The target is an MPN domain-containing protein, or possibly one domain of it, and the binder is a nanobody of 116 residues.

Target sequence: MELKLLKVTEPSFRSKIDGPSSVMQMMEEEAKADRECFWVLHLNTAHKVIEKELVSMGIMDQSLIHPREVFRKAVMLGTSAIITVHNHPSGALEPSKEDWKTWTRLREAGSILGINVIDNIIITPEGHYWSEKYLIL

Starting nanobody: QVQLQESGGGLVQPGGSLRLSCAASGDISSIIYMGWYRQSPGKQRELVATIRREGYTQHVYSVKGRFTISRENAKNAWYLQMNSLKPEDTGVYYCHAFLEDLDESWGQGTQVTVSS

Modelled complex:
Amino acid sequence: MELKLLKVTEPSFRSKIDGPSSVMQMMEEEAKADRECFWVLHLNTAHKVIEKELVSMGIMDQSLIHPREVFRKAVMLGTSAIITVHNHPSGALEPSKEDWKTWTRLREAGSILGINVIDNIIITPEGHYWSEKYLIL
Amino acid sequence: QVQLQESGGGLVQPGGSLRLSCAASGDISSIIYMGWYRQSPGKQRELVATIRREGYTQHVYSVKGRFTISRENAKNAWYLQMNSLKPEDTGVYYCHAFLEDLDESWGQGTQVTVSS
């Protein structure tokens, strides 16, 4: 995966998200990254992706995945809701304890800010995913 | 705290079936998800299947179509139905609970042996 592609607004960014499998399909190339990366999908009220933001690349840094960093762009964009996505290069499917701590903190912050965290999703190089909520939208 | 007790392991021939049970007691409402893990000789413990509080299940590819995780709310019990068993399924199977306070609970394990 080329780093330049992570900032490109692609036509698929405007696709309606109907569940975690559509997120995995949209992010097949990102799932193959050779290091852990953390993304935020910014959604409008119709659950269409208006922006895919790369928040962290490389070894996951808790200071970079802090609520103030995750929600900074969401507040500026007027984002209705977000989905977080990160990859496990190893192919490990289940969330770590650190993943759960991060997800809990982000959901709490989103509740206060009125920007709903609809789901938190892990993606793997093999095309598998783990969804916190497993919601069909 | 949640306590877990597995049962249902044993010796079975290839192609056979077993059903593992996991009885849970304690603070059941705090469980975010339950899972079954296994540890084969000489290998690390690995995920087999999970079931979330909301009822969604996930199975690793090596067991998809052969194993099914399920729950029985009235008994606070979880099950792993294992069909078309293979020798590579041999190992100790553990019931696992992940809790809202980020704590975890593990059963003591039940041995499954698949050999002719």
């Amino acid at each position: 995966m080329e780093l330049k592609l992570l900032k490109v607004t692609e036509p698929s960014f405007r696709s309606k998200i109907d569940g975690p499998s559509s997120v995995m399909q949209m992010m097949e190339e990102e799932a193959k990254a050779d290091r852990e990366c953390f993304w935020v999908l910014h959604l409008n009220t119709a659950h269409k992706v208006i922006e895919k933001e790369l928040v962290s690349m490389g070894i996951m840094d808790q200071s970079l995945i802090h609520p103030r960093e995750v929600f900074r762009k969401a507040v500026m964009l007027g984002t209705s809701a977000i989905i977080t996505v990160h990859n496990h290069p190893s192919g490990a499917l289940e969330p770590s304890k650190e993943d759960w701590k991060t997800w809990t903190r982000l959901r709490e912050a989103g509740s206060i800010l009125g920007i709903n965290v609809i789901d938190n999703i892990i993606i793997t190089p093999e095309g598998h995913y783990w969804s916190e909520k497993y919601l069909i939208l | 705290q949640v306590q877990l007790q597995e049962s249902g392991g044993g010796l079975v021939q290839p192609g056979g079936s077993l059903r593992l049970s996991c009885a849970a007691s304690g603070d059941i409402s705090s469980i975010i998800y339950m899972g079954w893990y296994r540890q084969s000789p000489g290998k690390q413990r690995e995920l087999v299947a999970t079931i979330r509080r909301e009822g969604y299940t996930q199975h690793v590819y090596s067991v998809k179509g052969r194993f099914t995780i399920s729950r029985e709310n009235a008994k606070n019990a979880w099950y792993l139905q294992m069909n078309s068993l293979k020798p590579e399924d041999t190992g100790v199977y553990y019931c696992h609970a992940f809790l809202e306070d980020l704590d975890e609970s593990w059963g003591q394990g039940t041995q499954v042996t698949v050999s002719s």

The site combines helix residues K97, W100, K101 and T104, strand residues H128 to S131, and loop residues L93 to P95 and E132 to Y134. Numbering runs sequentially along each chain, with no antibody scheme. All structures and binding effects here are computed, and none has been measured. Each mutant is made from, and compared with, the working design, the best one so far.

What does Y56→H do in CDR2, where the tyrosine rests against target Y134? The edit is predicted to be tolerated, with little change, and is not kept. Histidine touches Y134 too, so a smaller ring seems able to do the same job.

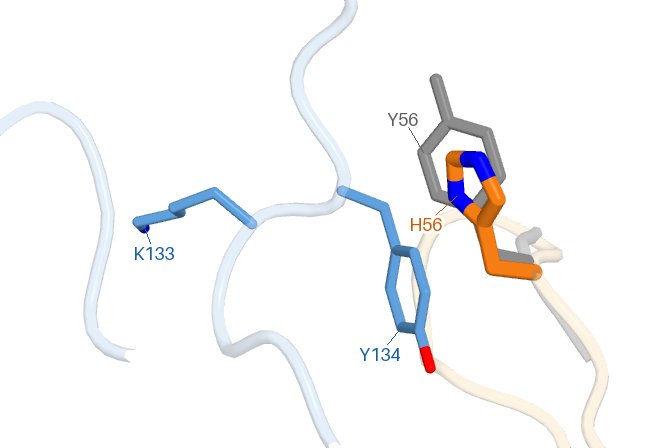
Y56→H near target K133 and Y134, with the old side chain gray, the new one orange and target residues blue. These views use one predicted model apiece and draw its polar contacts as dashes; a bond that most other predictions lack is treated as absent in the text.

In CDR3, F98 lies against target K97 and W100. How does F98→I fare? It ranks lower, and the model finds no reliable placement for the nanobody. In this setting, isoleucine may not make up for the ring's broad surface.

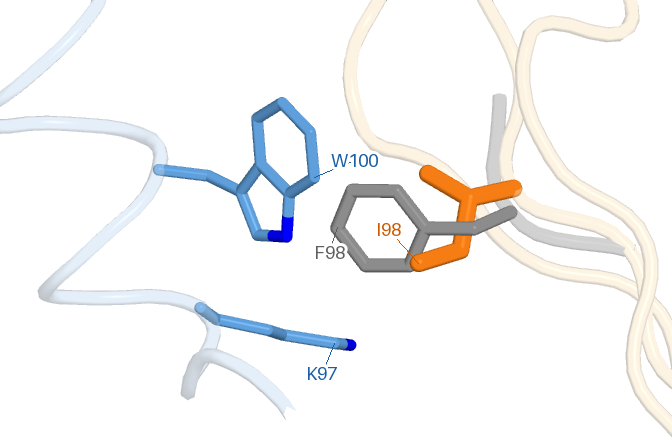
F98→I, overlaid on the earlier pose, with target K97 and W100.

What follows from L102→E, at a CDR3 leucine that touches target K101? The modelled interaction gets weaker and the pose becomes uncertain. Although glutamate could pair with lysine, the leucine probably serves by covering the lysine's hydrocarbon stem.

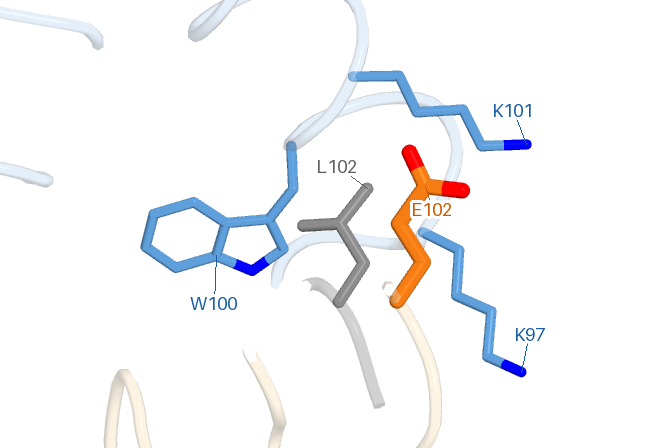
L102→E beside target K97, W100 and K101.

Q58 in CDR2 hydrogen-bonds to the backbone of target Y129. What is the effect of Q58→Y? This mutant is a poorer predicted binder, with no dependable pose. A rigid ring likely cannot reach the strand's backbone as the flexible amide does.

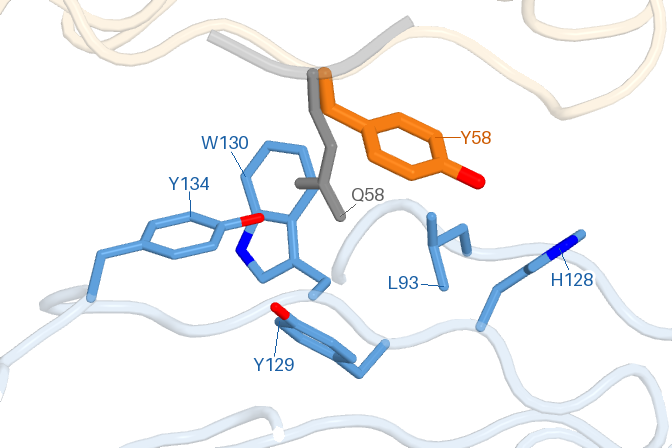
Q58→Y among target L93, H128, Y129, W130 and Y134.

In CDR1, I32 touches target W100, and Y33 touches both W100 and W130. What happens with I32→T and Y33→I together? The pair is predicted to be damaging, and the docking is unresolved. Both edits remove surface that could cover the tryptophans, though their shares cannot be separated.

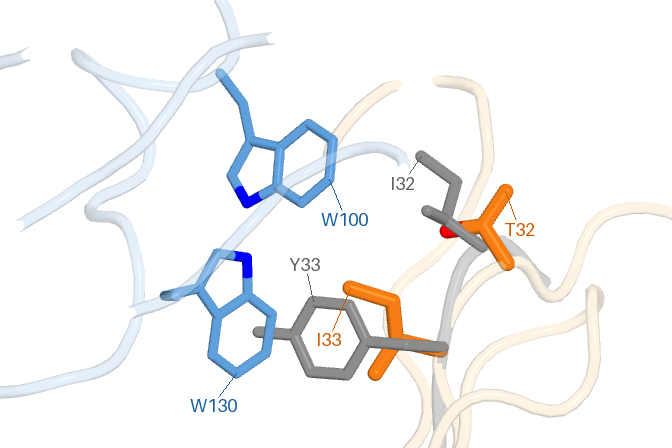
I32→T and Y33→I, overlaid on the earlier pose, with target W100 and W130.

How does L102→D affect the leucine position next to target K101? It is expected to reduce affinity, and no clear pose emerges. With both acids ranking below leucine, nonpolar contact appears to matter more here than opposite charge.

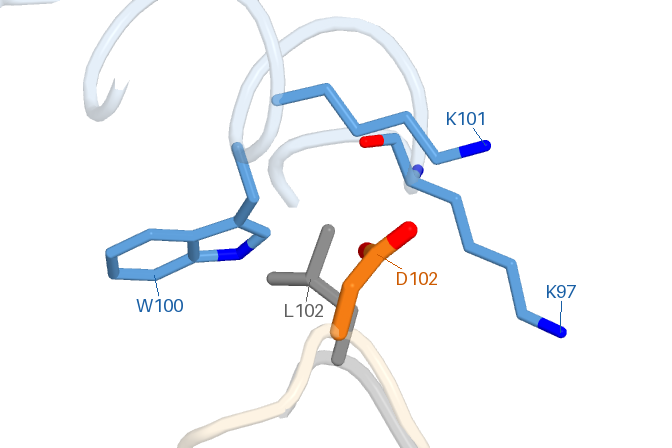
L102→D beside target K97, W100 and K101.

What about Y33→T alone, replacing the ring that meets target W100 and W130? The mutant ranks lower and cannot be placed with confidence. Threonine is presumably too short to span the tryptophans.

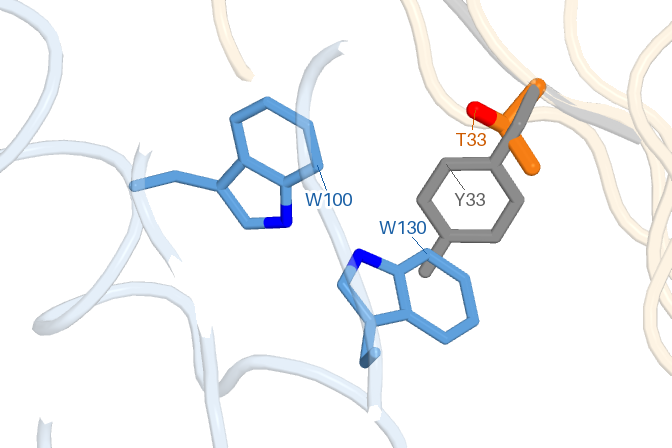
Y33→T, overlaid on the earlier pose, with target W100 and W130.

L99 in CDR3 makes no lasting contact with the target. What does L99→F do? The modelled interaction gets stronger, and this mutant becomes the working design. Phenylalanine has no steady target contact either, so the contacts do not explain the gain; an effect on loop shape is one possibility.

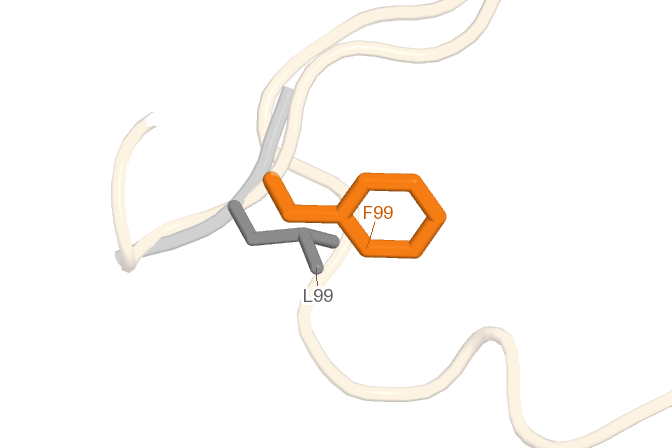
L99→F, with no target residue near enough to be drawn.

R52 in CDR2 now leans on target W130 and hydrogen-bonds to the backbone of S131 and E132. What comes of R52→K? It is expected to reduce affinity. Lysine keeps the W130 contact and the S131 bond but merely touches E132. Binder E54 gains a salt bridge to target K133, and binder Y56 also meets K133. Lysine may retain the cost of burying a charge while bonding less well than arginine.

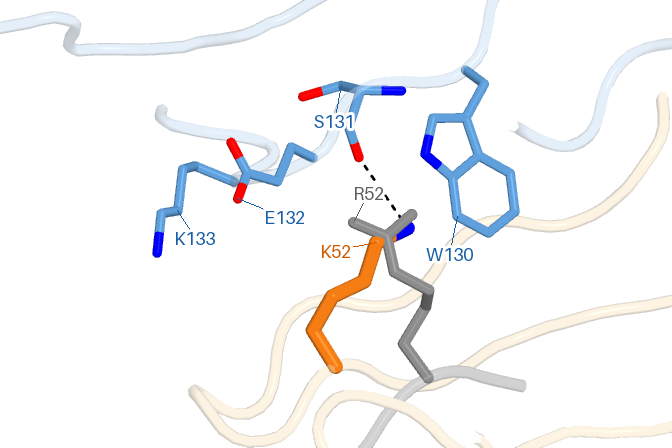
R52→K with target W130, S131, E132 and K133.

I28 in CDR1 has no steady target contact. How does I28→V fare alongside R52→K, which again replaces the arginine at target W130, S131 and E132? This mutant also ranks lower. V28 stays off the target, while K52 touches W130 and E132 without either backbone bond. The same contacts with K133 appear, and the lysine edit could account for the decline by itself.

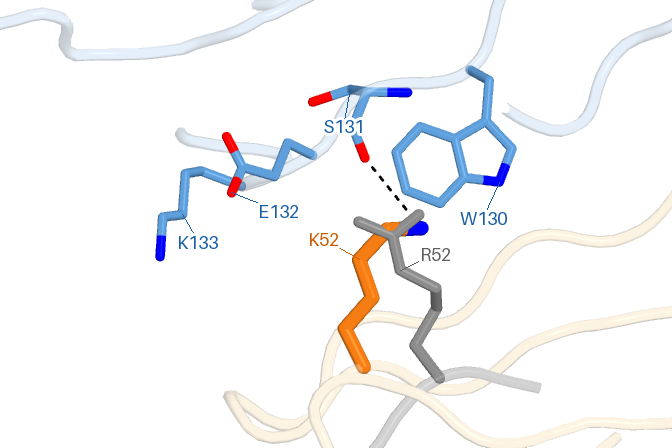
R52→K in the double mutant, with target W130, S131, E132 and K133.

What happens when R52→M and Y56→H replace both that backbone-bonding arginine and the tyrosine against target Y134? The result is a better predicted binder, and both edits enter the working design. M52 rests on W130, while H56 bonds to the E132 backbone and touches K133 and Y134. Binder T50 trades packing on W130 for a hydrogen bond to it, and Q58 gains contact with W130 and a bond to the S131 backbone. Binder Y33 loses W130, and Y37 loses a bond to target E94.

Methionine plausibly offers the tryptophan an uncharged, flexible partner while its neighbours take over the backbone bonding. Y56→H alone changed little earlier, but R52→M is never tested alone, so the credit goes to the pair.

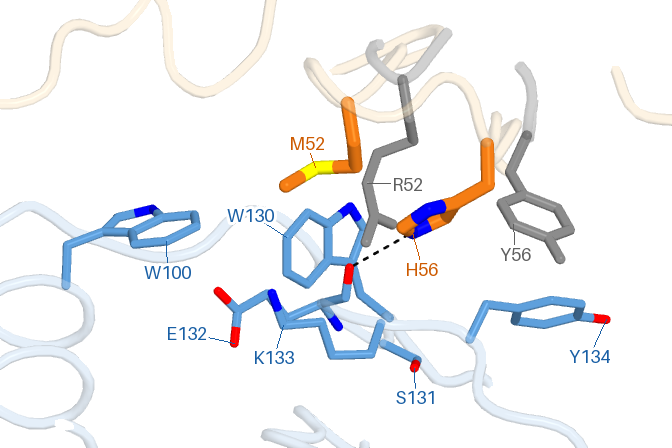
R52→M and Y56→H with target W100 and W130 through Y134.

Binder I32 and Y33 both contact target W100 at this stage. What do I32→N and Y33→N do together? The modelled interaction gets much weaker, leaving no credible pose. Small polar amides are probably poor cover for a tryptophan ring, although neither edit is isolated.

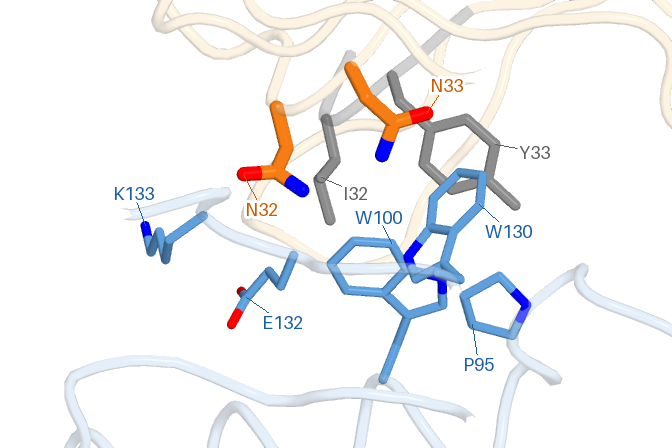
I32→N and Y33→N near target P95, W100, W130, E132 and K133.

H56 bonds to the target's E132 backbone and touches K133 and Y134, while L102 touches K101 and bonds to K97 through its own backbone. What is the result of H56→D with L102→E? The pair is predicted to be severely damaging, and the placement becomes unreliable. Each acid removes packing surface, which nearby lysines apparently cannot offset. L102→E already ranked lower alone, so the aspartate's part is unknown.

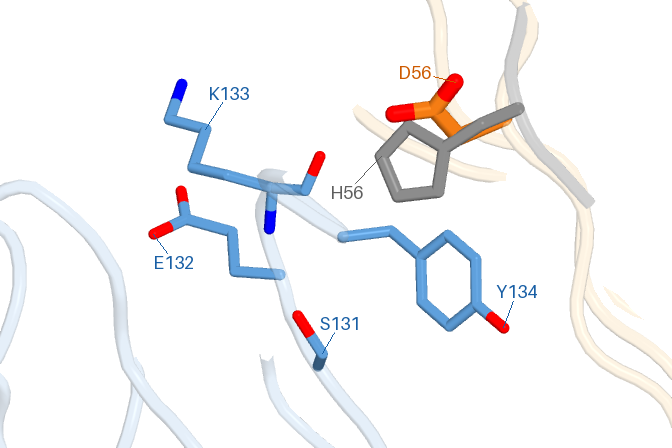
H56→D in the double mutant, overlaid on the earlier pose, with target S131 through Y134.

F98 still lies against target K97 and W100. How does F98→I fare in the current working design? This time it is predicted to be advantageous, and it is carried forward. I98 keeps W100, but both it and binder E104 stop packing against K97. Binder Y33 regains W130, and framework L47 reaches target L93. The smaller side chain may let the nanobody settle differently now that positions 52, 56 and 99 have changed. An edit's value can depend on the surrounding sequence.

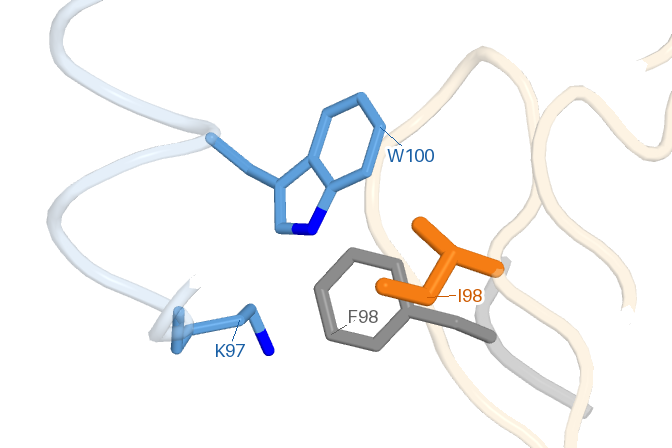
F98→I with target K97 and W100.

Y33 now spans target P95, W100 and W130. What does Y33→L do? The mutant ranks far lower and has no trustworthy pose. Leucine is hydrophobic but lacks a flat ring, so together with the other replacements here it suggests a need for broad aromatic contact.

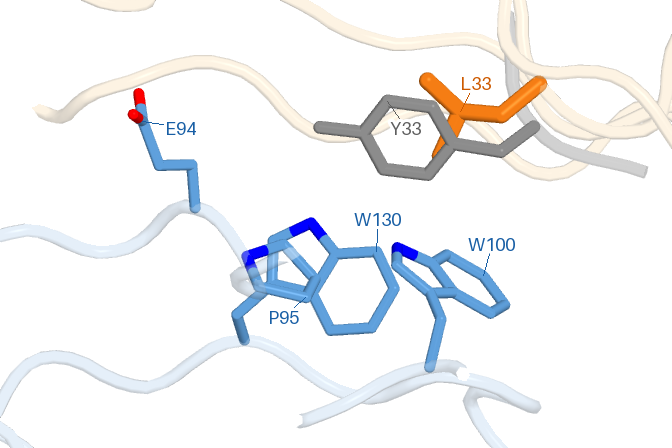
Y33→L near target E94, P95, W100 and W130.

M52 touches target W100 and W130, while Q58 touches W130 and S131 and bonds to the S131 backbone. What follows from M52→H with Q58→V? They are expected to reduce affinity sharply, and the model cannot settle on a pose. Valine has no side-chain hydrogen bond to offer, and histidine is stiffer and more polar than methionine; either or both could be responsible.

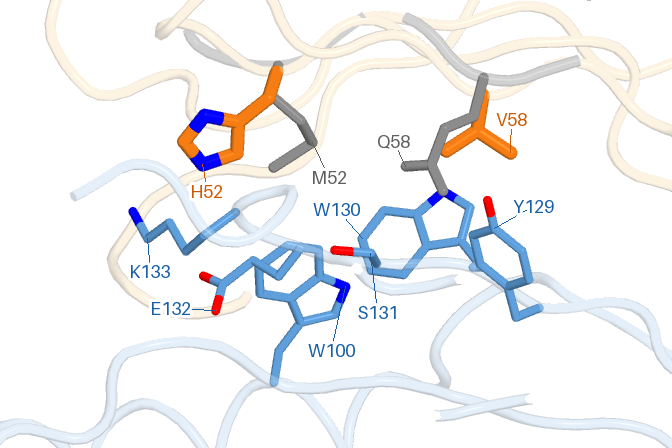
M52→H and Q58→V, overlaid on the earlier pose, with target W100 and Y129 through K133.

What about M52→F alone, at the methionine against target W100 and W130? It gives a much poorer predicted binder, with uncertain docking. Hydrophobicity seems insufficient here: a rigid ring may not fit where a slender chain can bend.

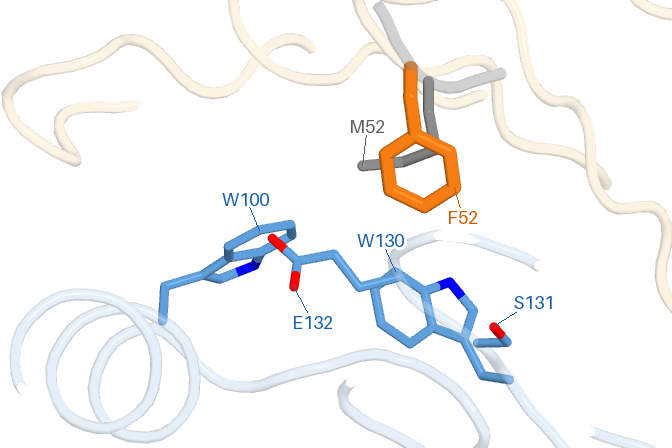
M52→F with target W100, W130, S131 and E132.

The best design carries R52→M, Y56→H, F98→I and L99→F. It ranks far higher than the start, and its interface is predicted with confidence.

Final nanobody: QVQLQESGGGLVQPGGSLRLSCAASGDISSIIYMGWYRQSPGKQRELVATIMREGHTQHVYSVKGRFTISRENAKNAWYLQMNSLKPEDTGVYYCHAIFEDLDESWGQGTQVTVSS

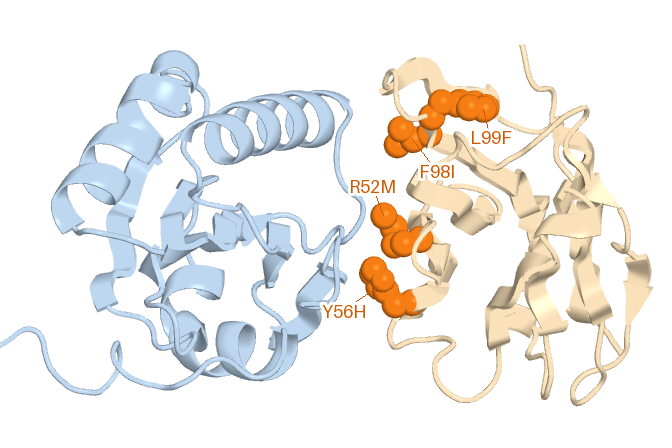
The final complex, with the target pale blue, the binder pale orange and the changed side chains as orange spheres.

The predictions favor a binder that covers target W100 and W130 with well-fitted, largely nonpolar side chains: tyrosine at 33, flexible methionine at 52, and isoleucine at 32 and 98, the last only once the other retained edits are present. Leucine at 102 covers W100 and K101. Phenylalanine is preferred at 99, for reasons the contacts leave open.

Along target S131 to Y134, the predictions favor polar partners, with binder Q58 and H56 bonding to the backbone and E54 pairing with K133. Binder T50 bonds to W130, while framework Y37, L47 and Y61 meet the target around L93, E94 and H128. They disfavor smaller, nonaromatic residues at 33, lysine or a rigid ring at 52, the tested replacements for glutamine at 58, and acids at 102, even with target lysines close by.